# Mutational analysis of a minibinder against a Gemella HNH endonuclease

The target was an HNH endonuclease from Gemella.

Target sequence: MSVLFGQIGRYYFIIEYFIKKGGGCILKTCSYCKKIHDKSLNCKPKREYYRDKNNRYSKSKDYLNVIKSNRWKKLSRLIKDLDNNQCLVCRSCGLVSPNSLEVHHIEKVRENLENAFDKDNLITLCIFHHKQAENGTITRDELTQLIWQYREDDINNDIMTI

Starting binder sequence: SAEERRERILDRLSALSMPGMREFIEAVAAGLPERPARMVRRRLREAKTPSSLRMIIRFLLLTIMQ

Predicted structure:
């Protein structure tokens, strides 16, 4: 932290500049509650809409269509290969990965369908760590750090990726 | 929490246009050490969607915040 004190102010200035450039507090008529408020506000009707959508979606065709698709079968295999057939959480702890590996969506399909097939949203996990990722014990930020760290290291070791 | 603050900022930055998100990423990357800057620029060249840019911004916020 102390090494970056001069940079911290610069980064927060950049963040504030671009938030303001995007409109800062962007007032618009909300399509859920029909009132004018900041578009980022999660009003009660908006929360209720997504709650109802998530209930339908969790039992819906969209999630099953993703998981059953040939695109997913190919991509999940590629992700496991990209992660060297290891649970990346097990790898970070120096543990041997068990045989049963799954590909986990960091942002869930029901939350963001657009990155259901995005490699930066996908990580290889064992069943145990998959459950911990699902319940939030392992955070999205931690999973993101793992994929960026290990996949960059593995590219620099491209003999292992042939 | 710090995670909640990062997520709110991520949502705000993800509301930018694709050119706006690219401009933010470039502005931050210009001040990063060589290794993280290279990681970010490589992924930025491959990003084709707002969601791909969002994941890059998530990594950037983890790197520069706190």
């Amino acid at each position: 932290m102390s090494v970056l004190f001069g940079q911290i102010g610069r980064y927060y200035f950049i963040i504030e500049y671009f938030i303001k450039k995007g409109g800062g507090c962007i007032l618009k008529t909300c399509s859920y509650c029909k009132k004018i408020h900041d578009k980022s506000l999660n009003c009660k009707p908006k929360r209720e809409y997504y709650r109802d959508k998530n209930n339908r979606y969790s039992k819906s065709k969209d999630y099953l269509n993703v998981i059953k698709s040939n695109r997913w079968k190919k991509l999940s295999r590629l992700i496991k290969d990209l992660d060297n057939n290891q649970c990346l959480v097990c790898r970070s702890c120096g543990l041997v990965s068990p045989n049963s590996l799954e590909v986990h969506h960091i942002e869930k399909v029901r939350e963001n369908l657009e990155n259901a097939f995005d490699k930066d949203n996908l990580i290889t996990l064992c069943i145990f760590h998959h459950k911990q990722a699902e319940n939030g014990t392992i955070t999205r930020d931690e999973l993101t750090q793992l994929i960026w760290q290990y996949r960059e290291d593995d590219i620099n070791n491209d003999i292992m990726t042939i | 929490s710090a995670e909640e603050r990062r997520e709110r900022i991520l949502d705000r930055l993800s509301a930018l246009s694709m050119p706006g998100m690219r401009e933010f990423i470039e502005a931050v990357a210009a001040g990063l050490p060589e290794r993280p800057a290279r990681m970010v620029r490589r992924r930025l060249r491959e990003a084709k969607t707002p969601s791909s840019l969002r994941m890059i911004i998530r990594f950037l916020l983890l790197t520069i915040m706190q």

All structures and binding effects described here were predicted computationally rather than measured.

## 1. E7Q+F59T

After E7Q+F59T, the binder was predicted to bind far more loosely than its parent, the starting design, which was kept. In the parent, binder Glu7 formed a salt bridge with target Arg140, and Phe59 in helix 4 rested against target Trp148. The variant gave up both a charge and an aromatic ring, and could not be placed reliably on the target. Either loss may have been responsible.

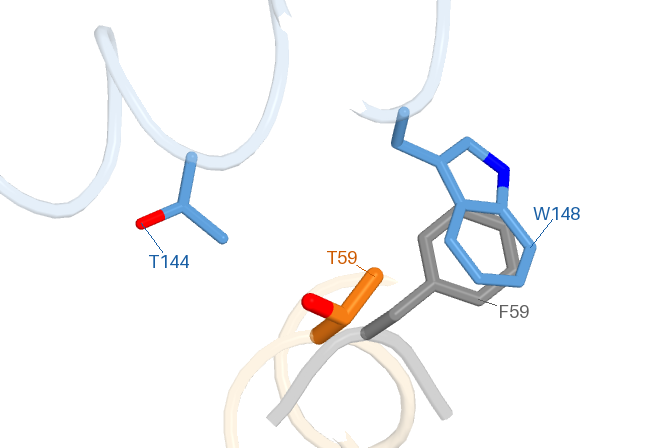
F59T beside target Thr144 and Trp148, with the old side chain in gray, the new one in orange and target residues in blue. Each close-up shows one of several predicted models, with close polar atoms joined by dashes; the text counts only contacts that most of the models share.

## 2. M55L+I64V

Introducing M55L+I64V improved predicted binding, and this variant became the parent. In helix 4, Met55 had touched target Glu107 and Asp120, whereas Leu55 lay against Asp118, Asp120 and Asn121. Binder Val64 kept the contact with target Tyr11 but no longer reached Ile15, and binder Gln66 gained a backbone hydrogen bond to target Tyr12. The compact side chains may have seated the helix better, although their contributions were not separated.

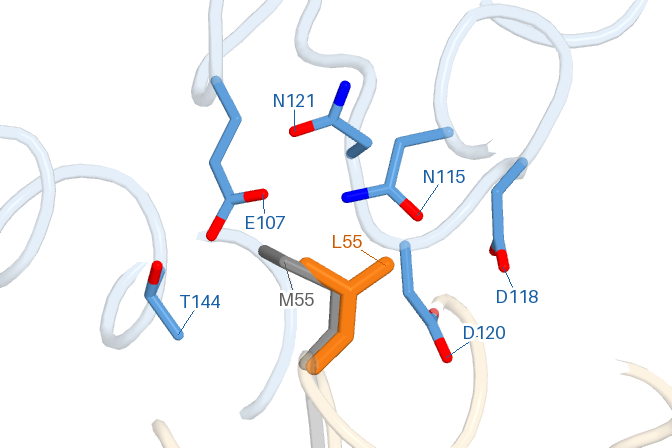
M55L among target Glu107, Asn115, Asp118, Asp120, Asn121 and Thr144.

## 3. R38V+M65K

The R38V+M65K complex was modelled as less tight than the parent's, and the variant was dropped. Valine ended the salt bridge between binder Arg38 and target Glu152. Binder Met65 had covered target Tyr12 and Ile15, but Lys65 only grazed Gln7, and the neighbouring Gln66 lost its hydrogen bond. A charged amine probably suited this hydrophobic patch poorly, though the lost salt bridge may also have mattered.

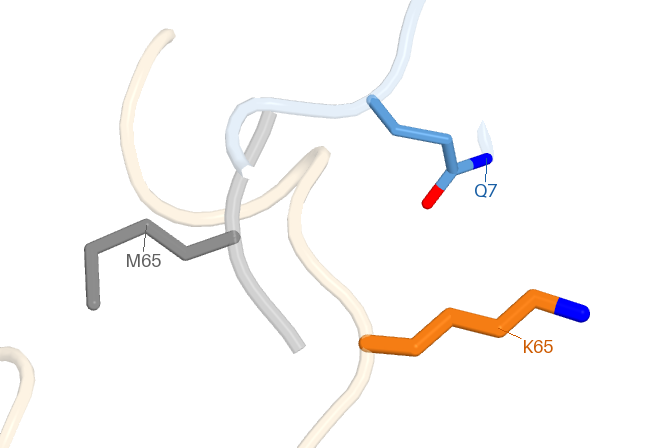
M65K near target Gln7, with the old binder laid onto the new pose.

## 4. G31A+M39R+F59Y

G31A+M39R+F59Y was a predicted gain for binding and became the parent. In helix 2, Ala31 kept glycine's backbone hydrogen bond to target Tyr11, added one to Gln7 and nestled against Arg10 and Tyr11. Binder Leu32 also reached that tyrosine.

In helix 3, Arg39 lay on target Trp148 as methionine had, but also hydrogen-bonded to the backbone of Trp148 and Arg151 and paired with Asp153. Arginine suits such a site, offering a long nonpolar stem and a charged, hydrogen-donating tip. Binder Tyr59 preserved the aromatic contact with target Trp148, while binder Ile56 lost its own. No single mutation could be credited.

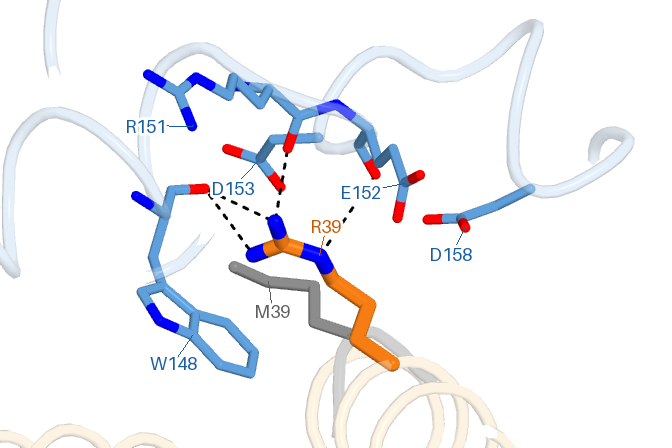
M39R with target Trp148, Arg151, Glu152, Asp153 and Asp158.

## 5. L13Y+R38A+V64Y

With L13Y+R38A+V64Y, binding was expected to be much looser, and the parent was retained. No dependable complex emerged. Binder Leu13 had fitted against target Phe18 and Ile19, and binder Val64 against target Tyr11, while binder Arg38 no longer had a stable partner. The bulky tyrosines may have overcrowded the hydrophobic interface.

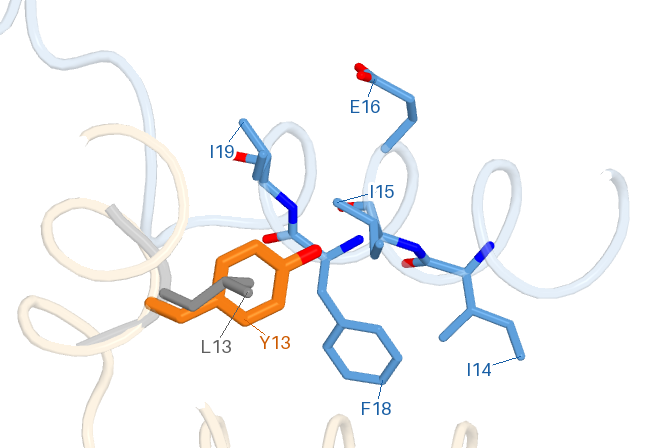
L13Y near target Ile14, Ile15, Phe18 and Ile19, with the variant laid onto the parent's pose.

## 6. R35Q+R39Q

When R35Q+R39Q was introduced, predicted binding weakened, so neither mutation was kept. Both helix 3 arginines had formed salt bridges with target Asp153. Binder Gln35 merely brushed the target, while Gln39 kept its packing and hydrogen bond with target Trp148 but lost the bond to Arg151. The result suggested that positive charge was useful opposite this acidic loop.

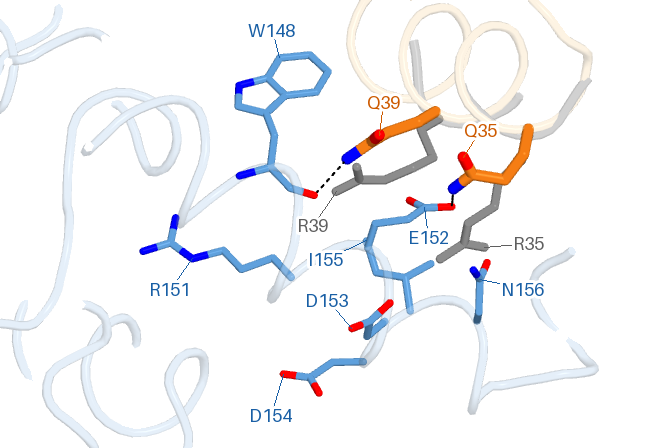
R35Q and R39Q beside target Trp148 and the stretch from Arg151 to Asn156.

## 7. R54V

The R54V variant was predicted to form a far weaker complex than the parent and was discarded. Arg54 in helix 4 had formed a salt bridge with target Glu107, whereas the short, uncharged valine made no lasting contact. Binder Arg58 also stopped resting against target Arg140. As the only mutation, R54V pointed to the Glu107 salt bridge as an important anchor.

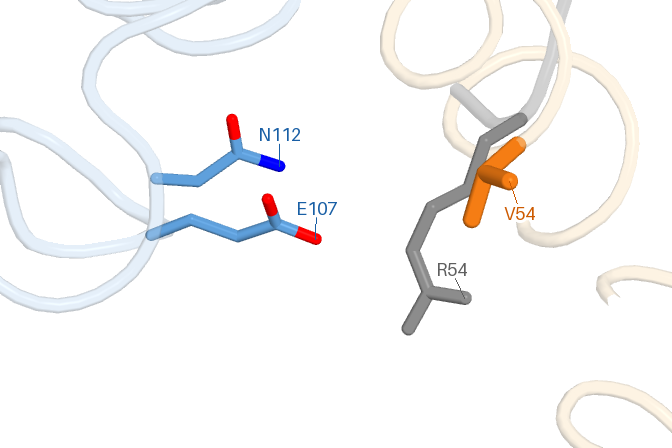
R54V near target Glu107 and Asn112.

## 8. G20N

G20N was neutral for predicted binding and was not carried forward. Gly20 in helix 2 had only skimmed target Phe18, while Asn20 touched and hydrogen-bonded to target Lys21. Binder Ala27 shifted from target Phe18 to Ile14. The new hydrogen bond may have gained little because it replaced bonds to water.

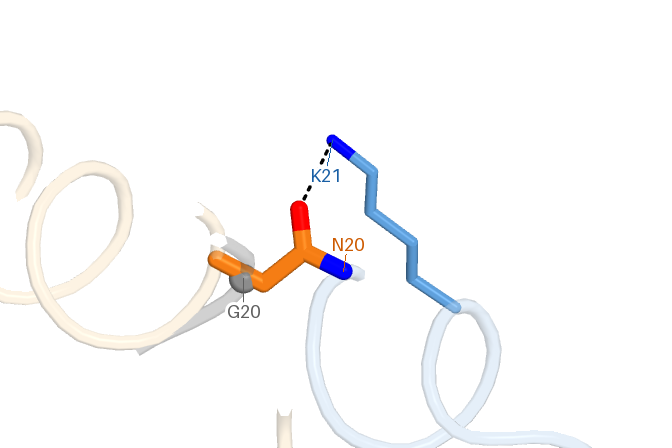
G20N beside target Lys21.

## 9. Y59R

After Y59R, the binder was expected to hold the target far more loosely, and the parent stood. Binder Tyr59 had lain against target Trp148, and with arginine there, no reliable binding arrangement was found. Although arginine can stack on tryptophan, this position appeared to need an uncharged aromatic ring, consistent with the earlier Thr59 variant.

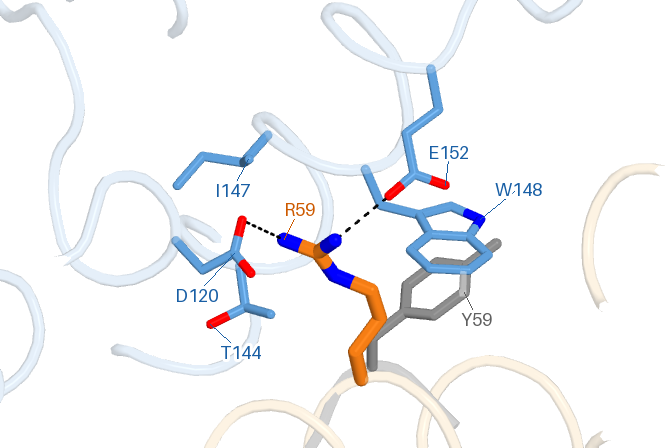
Y59R among target Asp120, Thr144, Ile147, Trp148 and Glu152.

## 10. R6M+D11E+L61P

Introducing R6M+D11E+L61P greatly weakened predicted binding, and the variant was rejected. Its position on the target was uncertain. Binder Arg6 had paired with target Asp141, and binder Leu61 had touched target Ile15, while binder Asp11 had no consistent partner. Methionine cannot form a salt bridge, and proline probably distorted helix 4, so either could explain the result.

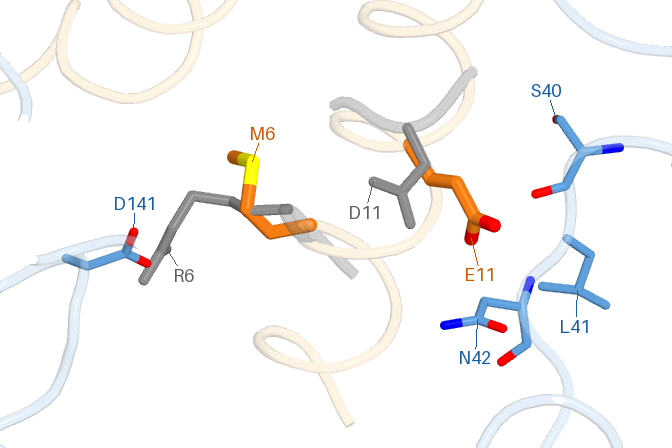
R6M and D11E near target Ser40, Leu41, Asn42 and Asp141, with the variant laid onto the parent's pose.

## 11. A31F+R42L

The A31F+R42L complex was modelled as about equally tight, leaving the parent in place. Binder Phe31 kept the contacts with target Arg10 and Tyr11 and reached Ile14, but lost the backbone hydrogen bond to Gln7. Binder Leu32 left target Tyr11, and R42L removed a salt bridge to target Asp158. Position 31 evidently had room for a ring, with gains and losses perhaps cancelling.

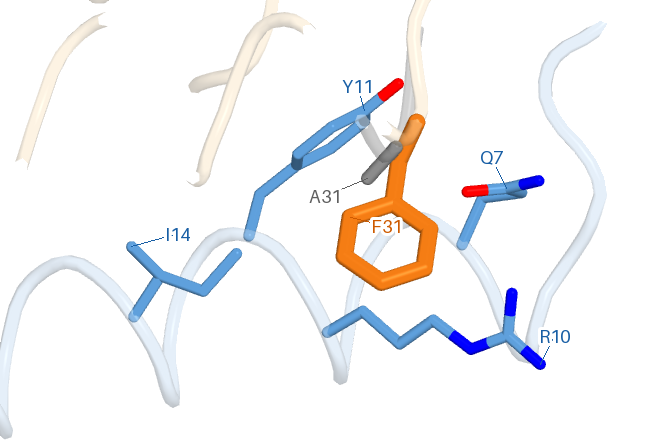
A31F against target Gln7, Arg10, Tyr11 and Ile14.

## 12. R5L+S51N+R58T

R5L+S51N+R58T was a large predicted loss and was set aside. The complex could not be modelled with confidence. Binder Arg5 had made only marginal contact, but Ser51 had hydrogen-bonded to target Asn112 and Glu114, and binder Arg58 had bridged target Glu107 and Asp141. Threonine has neither the reach nor the charge to span those acids, making R58T a plausible but unproven cause.

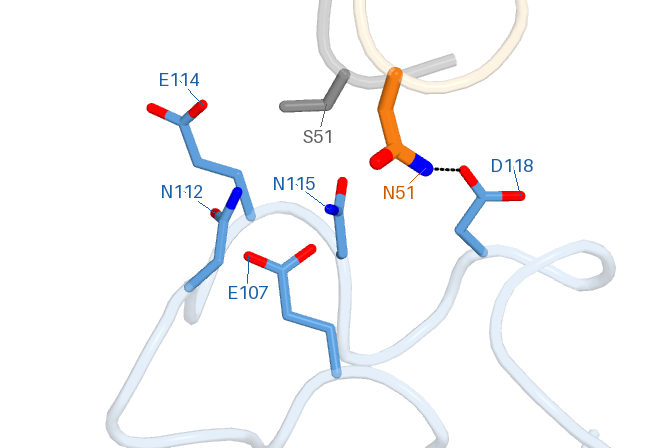
S51N among target Glu107, Asn112, Glu114, Asn115 and Asp118.

## 13. D11L+V28I

With D11L+V28I, the binder was predicted to bind much more loosely, and the parent was kept. Leu11 in helix 1 gained a contact with target Ser40, and Ile28 in helix 2 reached target Ile14 as well as Tyr11. Binder Arg42 gained a salt bridge to target Asp154, while binder Arg58 lost its packing against target Arg140. These contacts did not explain so large a decline.

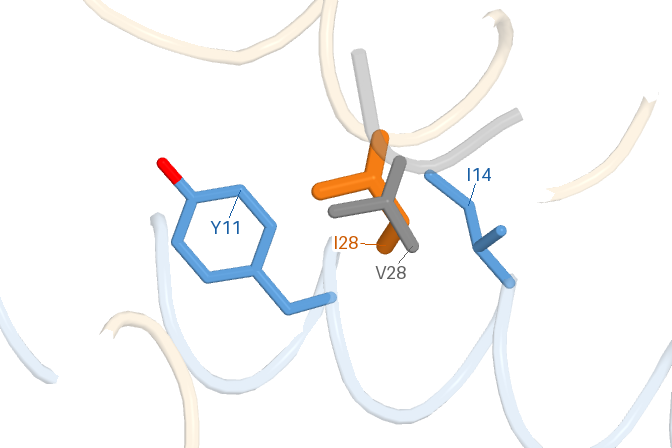
V28I beside target Tyr11 and Ile14.

## 14. E3Q

When E3Q was introduced, predicted binding stayed about the same, and the mutation was not retained. Gln3 in helix 1 touched target Thr139 as glutamate had, without placing a negative charge near target Asp141. That repulsion had apparently cost little.

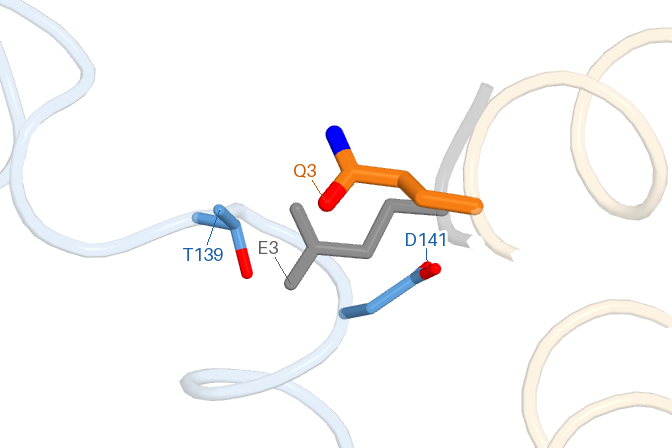
E3Q near target Thr139 and Asp141.

## 15. A31G+L55G+V64I

The A31G+L55G+V64I variant was expected to bind far less tightly than the parent and was dropped. No trustworthy pose was obtained. The binder lost the Ala31 methyl group facing target Arg10 and Tyr11, and the Leu55 side chain facing target Asp118, Asp120 and Asn121. Because Gly31 and Ile64 were both present in the starting design, suspicion fell mainly on Gly55, which could leave a cavity and destabilize helix 4.

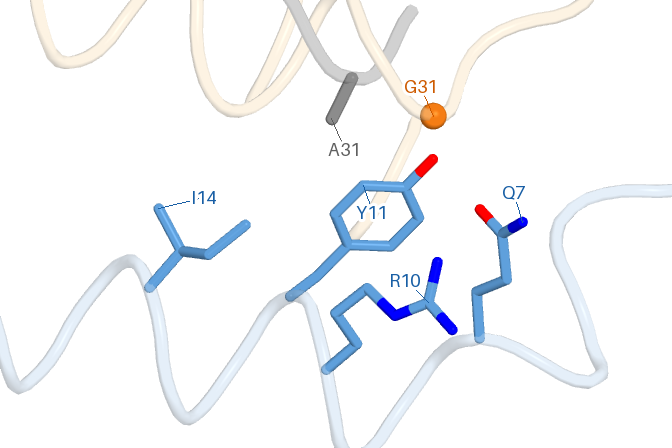
A31G near target Gln7, Arg10, Tyr11 and Ile14.

## 16. L62A

L62A was a predicted gain for binding, and this variant became the parent. Leu62 in helix 4 had rested against target Asp141 and Thr144. Ala62 touched Asp141 and Gln145 and formed a backbone hydrogen bond to the latter, while binder Tyr59 now reached target Thr144. Binder Ser52 lost its hydrogen bond to target Asp118. The smaller side chain probably let the helix settle closer to this polar surface.

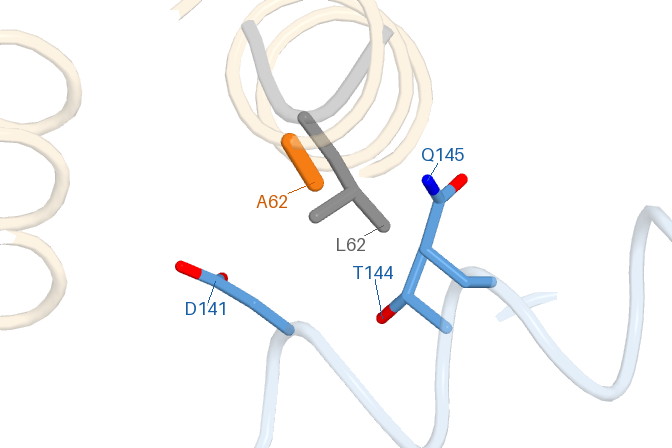
L62A beside target Asp141, Thr144 and Gln145.

## 17. R8K

After R8K, the binder was predicted to bind much as before, so the parent was unchanged. Arg8 in helix 1 had leaned against target Leu41, whereas lysine kept the charge but found no regular partner. The contact therefore appeared dispensable.

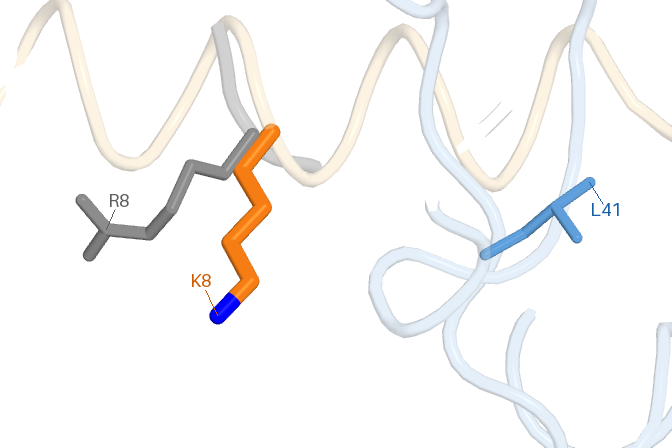
R8K near target Leu41.

## 18. A15R+S51H+V64I

Introducing A15R+S51H+V64I sharply weakened predicted binding, and the variant was rejected. Binder Arg15 reached the backbone of target Gly24, where alanine had made no persistent contact, but binder Arg12 lost its salt bridge to target Asp38. Binder His51 kept serine's hydrogen bond to target Asn112 and traded the one to Glu114 for a backbone bond to Asn115. Binder Ile64 touched target Tyr11 as valine had. These modest exchanges did not clearly account for the size of the loss.

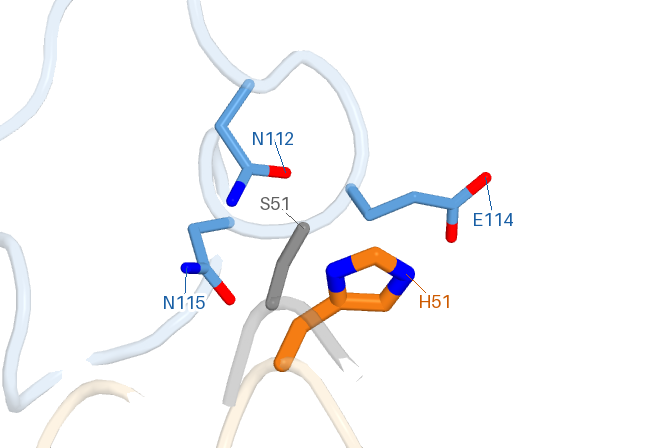
S51H beside target Asn112, Glu114 and Asn115.

## 19. L16Q+R35A+T63E

The L16Q+R35A+T63E complex was modelled as less tight than the parent's, and the mutations were not kept. Binder Leu16 had lain against target Phe18, which the polar glutamine only grazed. Binder Arg35 was by now marginal to the interface, and Glu63 preserved threonine's hydrogen bond to target Gln145. Binder Arg39 also lost its hold on target Trp148, and binder Ala31 its bond to target Gln7. Weaker packing at both target aromatic residues may have contributed.

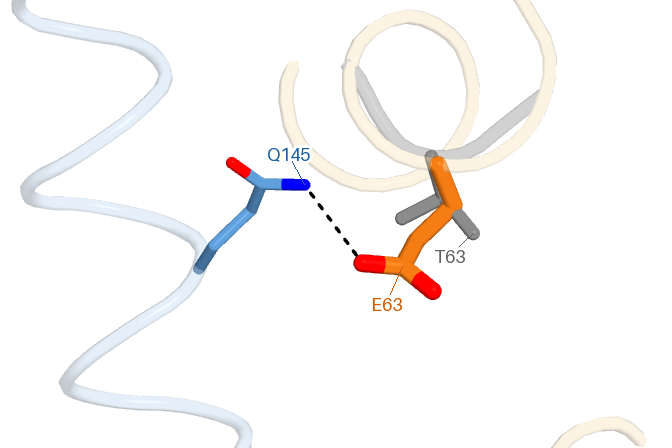
T63E beside target Gln145.

## The final design and the target's preferences

The best design carried G31A+M39R+M55L+F59Y+L62A+I64V. It had a confidently modelled interface and was predicted to bind far better than the starting design.

Final binder sequence: SAEERRERILDRLSALSMPGMREFIEAVAAALPERPARRVRRRLREAKTPSSLRLIIRYLLATVMQ

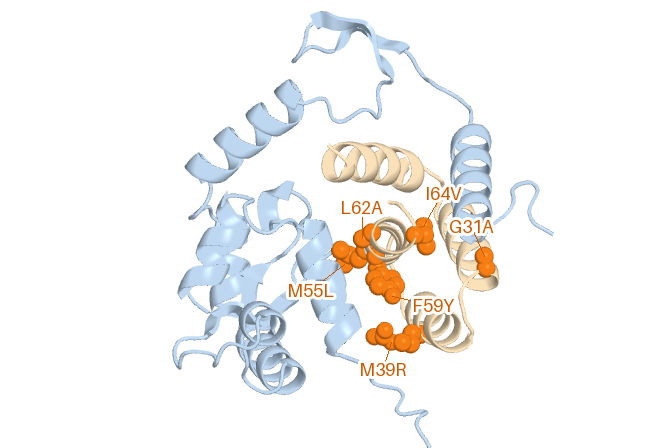
The final complex, with the target in pale blue, the binder in pale orange and side chains that differ from the start as orange spheres.

The predictions favored nonpolar cover for the target helix bearing Tyr11, Ile15, Phe18 and Ile19, supplied by binder Leu13, Leu16, Phe24, Val28, Ala31, Leu61, Val64 and Met65. At target Trp148, they favored an aromatic residue at binder position 59, accompanied by Arg39, Val40 and Arg43.

The acidic target surface around Glu107 and Asp141 was best met by arginine. The evidence was clearest for binder Arg54, while Arg6 and Arg58 were changed only alongside other residues. Elsewhere on helix 4, the preferred side chains were modest in size: alanine at 62, which improved predicted binding by itself, leucine at 55 and a hydrogen-bonding serine at 51.

The predictions argued most directly against losing the charge and reach of Arg54 or the ring at position 59. Combined variants also cautioned against polar residues at binder positions 16 and 65, bulky rings at 13 and 64, and glycine or proline within helix 4. Changes at binder positions 3, 8 and 20 made little difference, and added contacts alone did not ensure tighter predicted binding.